Interviewer: The target is spermidine synthase from Micrococcales, possibly just one domain of it. What does the site look like?

Designer: One part is a pocket involving Phe19, Tyr21, Gly46 and Thr48, beside a helical stretch carrying Leu71, Leu74, Val75 and Glu78. Another is the C-terminal tail, Pro239 to Arg248. All structures and outcomes here are computed, not measured, with each replacement's effect inferred from a predicted interface.

Interviewer: The target sequence is: MDGSPQSHVQQSDPTLLVFEYVQHLALALDALPAGPLGVTHVGGAGLTLPRYVEATRPGSTQIVLEPDAELTALVRKEIPLPRRHRIRVREVDGRSGVAALAGSSADVVVTDAYADGRVPAELSSAAYVLDVARVLRNDGLALWNLADEPGMHYVSRVLATVRLSLPHVALIATHEVLKSKRFGNSVVVASRQPLPLERLRRDVARAHLPTGIREGTALERLAAGAKPFVDDAARSPVPPDAGRWRVR

Our first template, a 67-residue minibinder, is: DIRVREVLRVVPTRVGPRSYFLVRVIDDDGRELTLIIDADSGRILADGPATSFSERIFFAILRRILR

Predicted starting complex, target first:
């Protein structure tokens, strides 16, 4: 019965990923060669992905840029980090935090940040992507957790923007999101180097959730005609039913 | 109060000494919602739109529940 999905040992099992988008981020990370990684997380408030990396890639050095210190304190209190972790949380906004990082200092940069339920405009701009590319080592991987409405116009603009500095791009999401059937999350995967597409395809095909990937010609068609965020900026769209959460 | 038409997903989770169910449902109006349910009592502790549910929001809600 060990490792059962119905087991109530989730706090002690950092590889049990509750949220869809975190599972998609993990799929992308799992496609990289084994061993420790230098990872910069822009956001990632719950520290779930950092814990996943620590557990699956011991020795990884991780920086988390999270301006909400109160949230960080709650998370660390309720789900303590393991002993001997190398996860350093910095109380700083993501845009300025990335600008302050040294070039070629990270194997992976993960952008997973929301303000008021929306991806901040400054974290999908051409200037930001250029900084991410600078921070990445030459063979490094960039990931974005994005949200969009059917039609995927915002995602298309982000793809066009990312490609200006990181030409090898793929998009991972549930089939329903990729088919523009609902508002949902999607993960952009980007690099200066060719992506590990064979591994990505395999991992996507085996995913527990009904997951797809857009790459090659399909990715090109999705980004075609989209104006990159060079001279303008926009947050991700407001979700439908942007009603508030009710605590009872 | 909430009229559930269909349960799409139930995910058990544990935070500290407490257990919860994160339940994605479709209500009678066709809206996709997320419920946070106390696993011991079965009471709905919080509800909100499934389309905006994230790790950040989950912990923000827990902060309110635990106070």
């Amino acid at each position: 019965m060990d490792g059962s999905p119905q087991s109530h040992v989730q706090q002690s099992d950092p590889t049990l990923l509750v949220f869809e988008y975190v599972q998609h981020l993990a799929l992308a990370l799992d496609a990289l060669p084994a061993g420790p990684l230098g990872v910069t997380h822009v956001g990632g408030a719950g520290l779930t992905l950092p814990r996943y990396v620590e557990a699956t890639r011991p020795g990884s050095t991780q920086i988390v840029l999270e301006p909400d210190a109160e949230l960080t304190a709650l998370v660390r209190k309720e789900i303590p980090l393991p002993r001997r972790h190398r996860i350093r949380v910095r109380e700083v906004d993501g845009r300025s935090g990335v600008a302050a990082l040294a070039g070629s200092s990270a194997d992976v940069v993960v952008t997973d940040a929301y303000a008021d339920g929306r991806v901040p405009a400054e974290l999908s701009s051409a200037a930001y992507v250029l900084d991410v590319a600078r921070v990445l080592r030459n063979d490094g991987l960039a990931l974005w957790n994005l949200a969009d409405e059917p039609g995927m116009h915002y995602v298309s603009r982000v793809l066009a923007t990312v490609r200006l500095s990181l030409p090898h791009v793929a998009l991972i999401a549930t089939h329903e999101v990729l088919k523009s059937k609902r508002f949902g999350n999607s993960v952009v995967v980007a690099s200066r180097q060719p992506l590990p597409l064979e591994r990505l395809r395999r991992d996507v095909a085996r995913a527990h959730l009904p997951t797809g990937i857009r790459e090659g010609t399909a990715l090109e068609r999705l980004a075609a005609g989209a104006k990159p965020f060079v001279d303008d900026a926009a947050r991700s769209p407001v979700p439908p039913d942007a009603g508030r959460w009710r605590v009872r | 109060d909430i009229r559930v038409r269909e349960v799409l997903r139930v995910v058990p989770t544990r935070v500290g000494p407490r257990s919860y169910f994160l339940v994605r449902v479709i209500d009678d109006d066709g809206r996709e919602l997320t419920l946070i349910i106390d696993a011991d009592s079965g009471r709905i502790l919080a509800d909100g739109p499934a389309t905006s549910f994230s790790e950040r929001i989950f912990f923000a809600i827990l902060r309110r529940i635990l106070r």

The first trial changes the binder's isoleucine 2 to valine and isoleucine 61 to asparagine. Ile2 grazes the target's Arg246 and Arg248, while helical Ile61 rests on its Trp245. Does this make the association less stable?

Designer: No, predicted stability is about the same, so the template stays. Val2 still grazes Arg248 and Asn61 still meets Trp245, suggesting that neither isoleucine is essential.

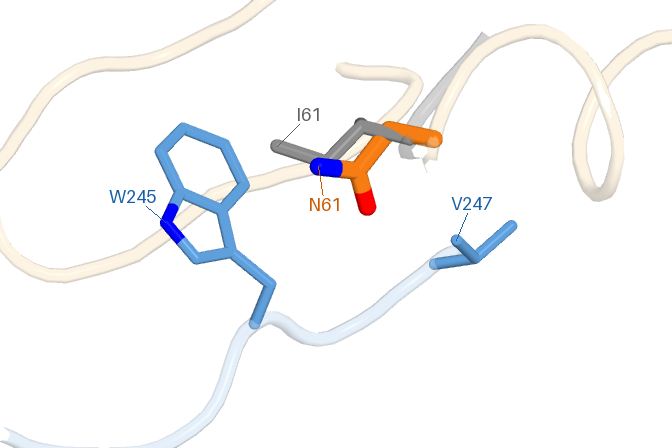
Isoleucine 61 to asparagine near Trp245 and Val247, with the old side chain gray, the new one orange and target residues blue. These views use one predicted model apiece and draw its polar contacts as dashes; the text follows the consensus of the predictions, so the two can differ.

Interviewer: Take serine 54 to glutamate with phenylalanine 59 to leucine. Ser54, in a loop, touches target Tyr21; helical Phe59 contacts target Gly46, Leu71, Val75 and Ile79. Should I expect a boost in binding?

Designer: No, expect a decline. Glu54 shifts to Phe19, Leu59 keeps only Leu71 and Val75, and binder Glu55 loses its backbone hydrogen bond to Tyr21. Either an underfilled pocket or the added charge could be responsible.

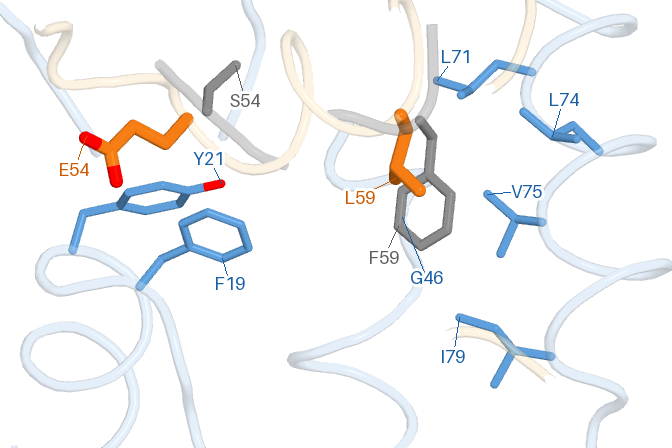
Serine 54 to glutamate and phenylalanine 59 to leucine, with Phe19, Tyr21, Leu71 and Val75.

Interviewer: I'd welcome your opinion on whether serine 54 to asparagine alone, at that Tyr21 contact, pushes affinity up or down.

Designer: Up, by prediction, and this becomes the template. Asn54 keeps Tyr21, and binder Ser52 gains target Pro239. A somewhat larger, neutral polar group may seat this loop better.

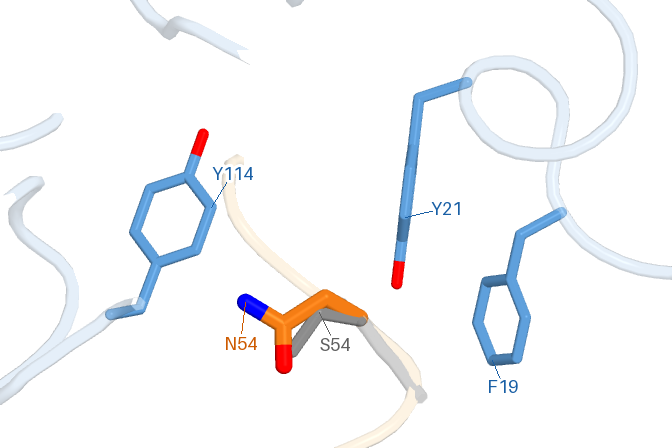
Serine 54 to asparagine, with Phe19, Tyr21 and Tyr114.

Interviewer: Consider isoleucine 36 to serine, arginine 64 to glutamine and leucine 66 to valine. The originals touch target Trp245, Val247 and Glu78, respectively. Is the association less stable?

Designer: Yes, much less in the prediction, which finds no reliable binding arrangement. Stripping hydrophobic support from Trp245 is a plausible cause, but the three replacements cannot be separated.

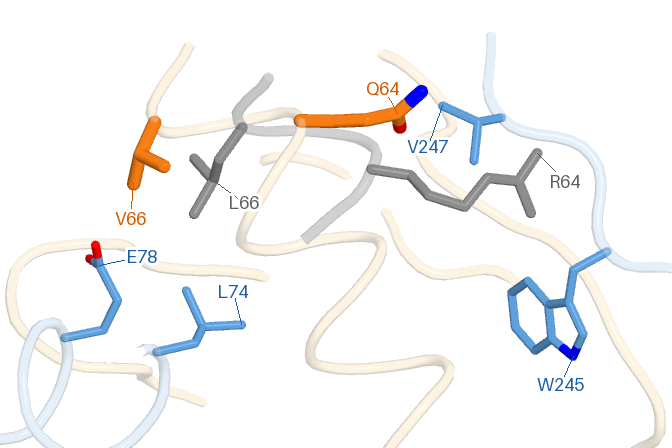
Arginine 64 to glutamine and leucine 66 to valine, laid onto the earlier design's pose near Glu78 and Val247.

Interviewer: Strand residue Asp47 pairs backbones with target Arg246 and forms salt bridges with Arg246 and Arg248. Should aspartate 47 to glutamate boost binding?

Designer: No, expect no change; we keep the template. Glu47 preserves those interactions and adds packing against Arg246. These flexible arginines apparently accommodate either length of acid.

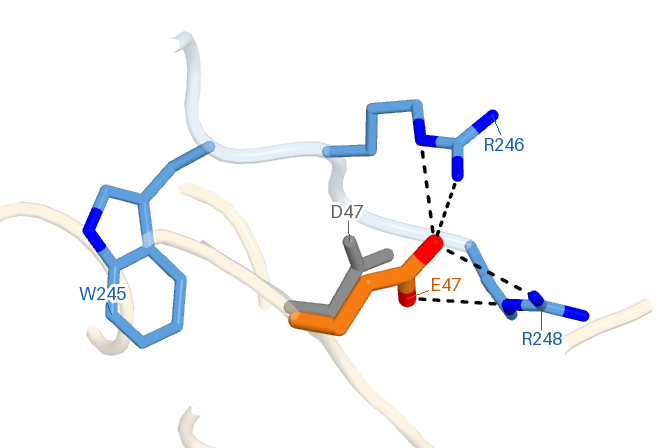
Aspartate 47 to glutamate, with Trp245, Arg246 and Arg248.

Interviewer: What about valine 11 to threonine, isoleucine 61 to proline and arginine 64 to glutamate? The originals lie against target Val18, Trp245 and Val247, in that order. Does affinity go up or down?

Designer: Down, in the model. Thr11 only brushes Val18, the other two keep their partners, and binder Thr51 loses target Phe183 and Pro240. Proline may distort the helix, or threonine may weaken a hydrophobic contact.

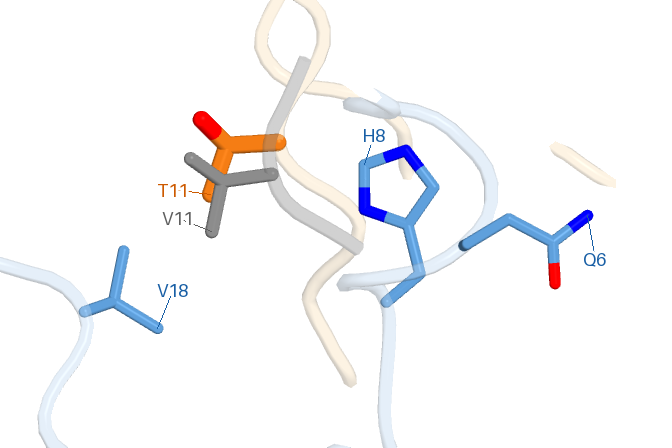
Valine 11 to threonine, with Gln6, His8 and Val18.

Interviewer: Another trial combines proline 17 to arginine, threonine 34 to glutamate and arginine 64 to glutamate. Loop residue Pro17 skims target Glu78, strand residue Thr34 touches Trp245, and Arg64 touches Val247. Does this destabilize the association?

Designer: No, it is predicted to become more stable, and all three enter the template. Arg17 grazes target Val9, Glu34 stays on Trp245, and Glu64 loosens from Val247. Binder Ile61 gains Val247, while Thr51 hydrogen-bonds to the Pro240 backbone. More negative charge might suit the arginine-rich tail, though no single replacement earns the credit.

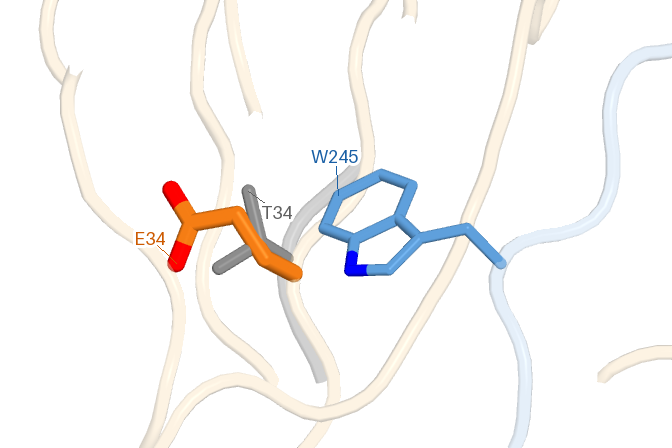
Threonine 34 to glutamate beside Trp245.

Interviewer: Now take aspartate 1 to methionine, arginine 14 to glutamine and arginine 18 to histidine. Asp1 and Arg18 form salt bridges with target Arg248 and Glu78; Arg14 brushes the target's N-terminal region. Should I expect stronger binding?

Designer: No, expect much the same, and the template stands. Met1 and Gln14 have no persistent partners, and His18 hardly reaches Glu78. Those salt bridges seem dispensable, perhaps because water competes for them.

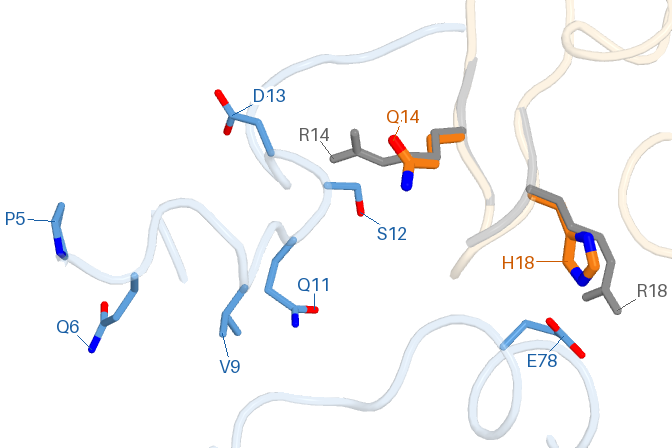
Arginine 14 to glutamine and arginine 18 to histidine, with Val9, Gln11, Ser12 and Glu78.

Interviewer: How about glutamate 34 to lysine with phenylalanine 59 to tryptophan? Glu34 sits on target Trp245, and Phe59 against Gly46, Leu71, Val75 and Ile79. Which way does affinity move?

Designer: Up, according to the prediction, so both join the template. Lys34 stays on Trp245. Trp59 gives up Gly46 but adds Leu74 and Glu78. Binder Val11 gains target Leu17, and binder Thr13 touches Val18 and hydrogen-bonds to the Pro14 backbone. The larger ring may cover the hydrophobic patch better, although lysine against an aromatic face could also help.

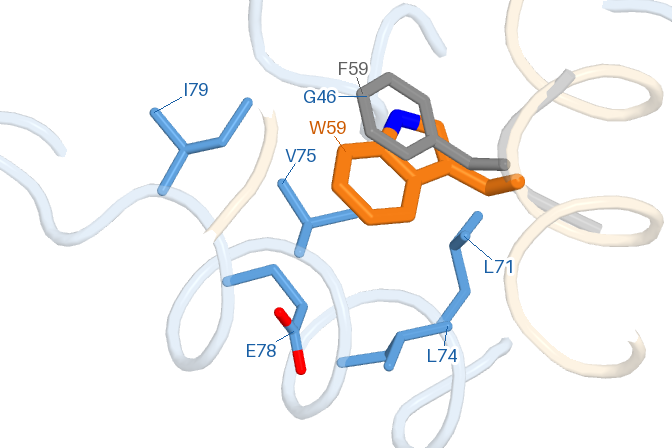
Phenylalanine 59 to tryptophan, with Gly46, Leu71, Leu74, Val75, Glu78 and Ile79.

Interviewer: Binder Arg14, on the first strand, now just grazes target Pro14. Does arginine 14 to tyrosine make the association less stable?

Designer: Yes, the modelled association weakens. Tyr14 settles against target Gln11, but binder Val11 loses Leu17, Thr13 loses its hydrogen bond, and Arg24 loses its salt bridge to target Glu20. Since glutamine was tolerated earlier, the ring's bulk may matter more than the lost charge.

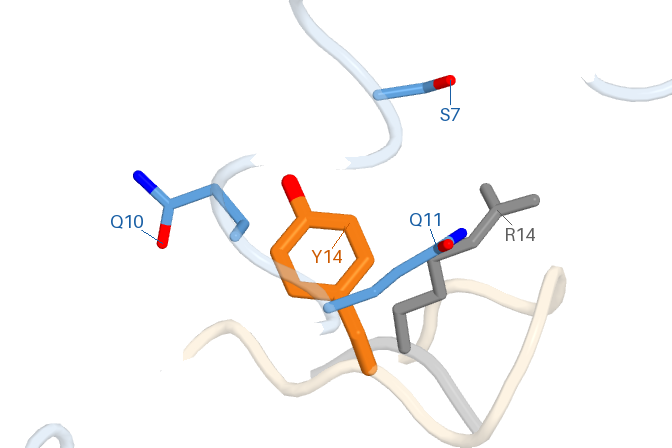
Arginine 14 to tyrosine, with Ser7, Gln10 and Gln11.

Interviewer: Gly48, in the binder's fourth strand, lightly touches target Arg244 and Trp245. Should glycine 48 to lysine boost binding?

Designer: No, expect a steep decline. Lys48 contacts Trp245, while binder Val11 and Thr13 lose their recently gained contacts. Glycine may provide room or backbone geometry that the tail needs, and a positive charge probably sits poorly near its arginines.

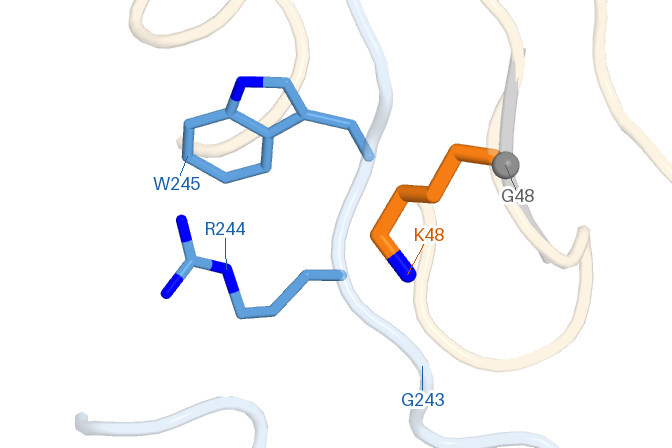
Glycine 48 to lysine, with Gly243, Arg244 and Trp245.

Interviewer: What is your view of threonine 51 to serine? This loop residue rests on target Phe183 and Pro240. Is affinity pushed up or down?

Designer: Neither, the prediction suggests, so Thr51 stays. Ser51 only skims those residues, along with Pro239 and Asp241. The methyl group apparently contributes little.

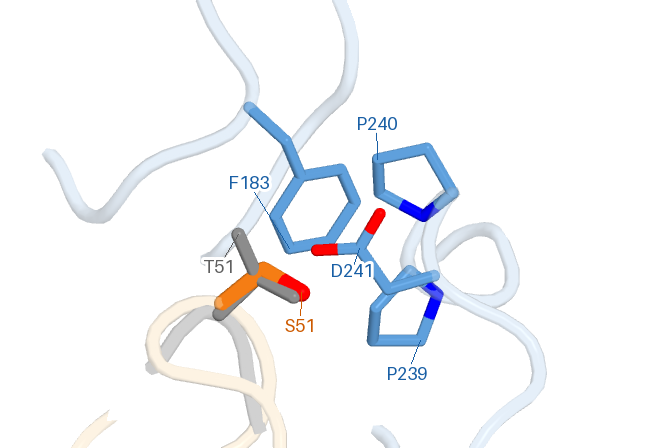
Threonine 51 to serine, with Phe183, Pro239, Pro240 and Asp241.

Interviewer: Consider arginine 14 to valine with glycine 16 to tyrosine. Arg14 grazes target Pro14, and loop residue Gly16 makes a backbone hydrogen bond with target Glu78. Is the association less stable?

Designer: Yes, it is predicted to be far less stable. Val14 brushes target Ser12; Tyr16 keeps the bond and packs against Glu78 and Pro80. Yet the binder loses its links to Pro14, Leu17 and Glu20. The turn may need glycine's flexibility, though valine could share the blame.

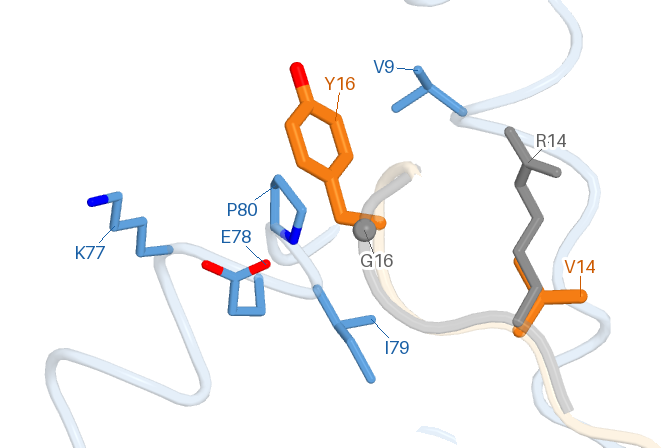
Glycine 16 to tyrosine and arginine 14 to valine, with Val9, Glu78, Ile79 and Pro80.

Interviewer: Strand residue Ala46 nestles against target Trp245 and Val247. Should I expect alanine 46 to glutamine to improve binding?

Designer: No, expect a large drop, with no convincing placement of the binder. A methyl group probably fits this space, whereas a long polar side chain would crowd the tail and disrupt backbone pairing.

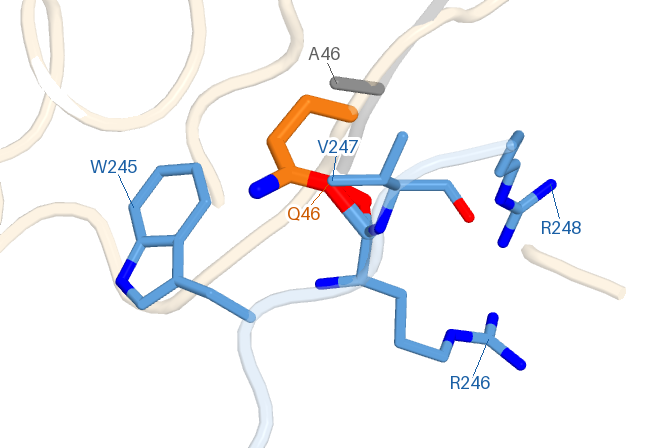
Alanine 46 to glutamine, with Trp245, Arg246, Val247 and Arg248.

Interviewer: Take serine 52 to phenylalanine with leucine 66 to histidine. Loop residue Ser52 skims target Pro239 and Trp245; helical Leu66 lies on Glu78. Would you say affinity rises or falls?

Designer: It falls sharply in the model. Phe52 reaches target Tyr114, Gly117, Ala147, Phe183 and Pro239, but His66 has no stable partner, and the links to Pro14, Leu17 and Glu20 disappear again. The ring may wedge the binder out of position, or losing leucine may be the cost.

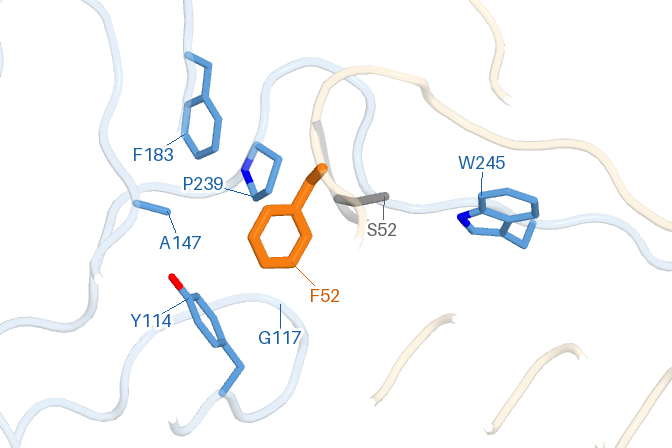
Serine 52 to phenylalanine, with Tyr114, Gly117, Ala147, Phe183, Pro239 and Trp245.

Interviewer: Ile57, on the binder's helix, presses against target Trp245. Does isoleucine 57 to threonine destabilize the association?

Designer: Yes, predicted stability drops. Thr57 scarcely reaches Trp245, and binder Phe53 and Phe58 lose target Val18 and Thr15, respectively. A smaller, polar side chain probably leaves the tryptophan poorly enclosed.

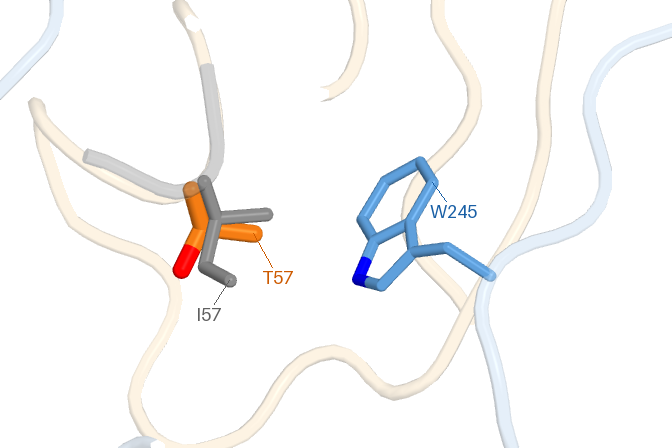
Isoleucine 57 to threonine beside Trp245.

Interviewer: Consider glutamate 32 to aspartate with tryptophan 59 to phenylalanine. Strand residue Glu32 forms a salt bridge with target Arg182, and Trp59 spans the patch from Leu71 to Ile79. Should I expect a boost?

Designer: No, expect a large decline. Asp32 keeps the salt bridge. Phe59 regains Gly46 but loses Leu74 and Glu78, and the binder's Arg24 parts from target Glu20. That fits a preference for tryptophan, although the shorter acid may contribute.

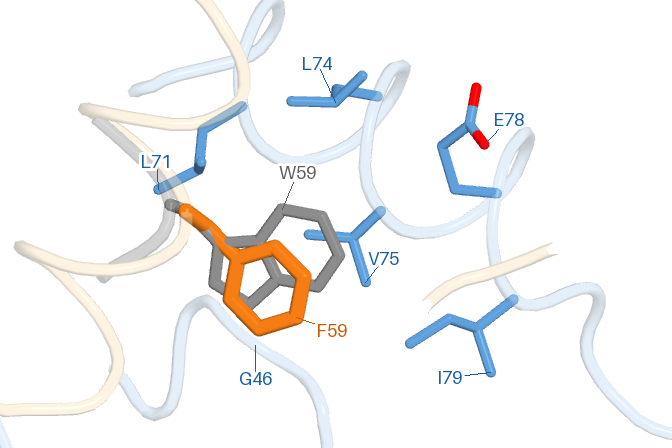
Tryptophan 59 to phenylalanine, with Gly46, Leu71, Leu74, Val75, Glu78 and Ile79.

Interviewer: Which design comes out best overall?

Designer: The template carrying Arg17, Lys34, Asn54, Trp59 and Glu64. It is predicted to bind far better than the start, with a confidently modelled interface. Its sequence is: DIRVREVLRVVPTRVGRRSYFLVRVIDDDGRELKLIIDADSGRILADGPATSFNERIFWAILREILR

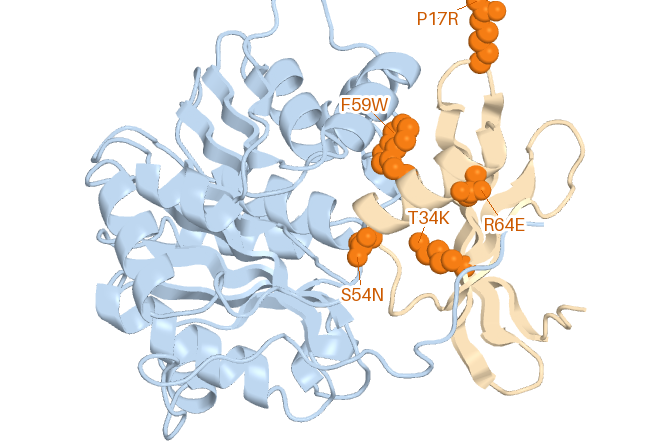
The final complex, with the target pale blue, the binder pale orange and side chains that differ from the start as orange spheres.

Interviewer: So what does this target want from a binder?

Designer: The predictions favor enclosing the target's Trp245 with hydrophobic side chains, notably Ile57 and probably Ile36, while keeping Ala46 and Gly48 small. Binder residues 45 and 47 pair backbones with the tail, and either acid at 47 suits its arginines.

At the pocket, they favor neutral, polar Asn54 beside target Tyr21 and a large aromatic at 59, apparently tryptophan, over Leu71 to Ile79. Binder Phe53 and Phe58 cover target Phe19, Glu55 hydrogen-bonds to Tyr21 and Thr48, and Arg56 pairs with Glu66 and Asp68, though those four go untested.

They disfavor a long side chain at 46 or 48, threonine at 57, tyrosine at 14 and, less certainly, aromatic rings at 16 or 52. Extra local contacts are a poor guide when the rest of the interface loosens.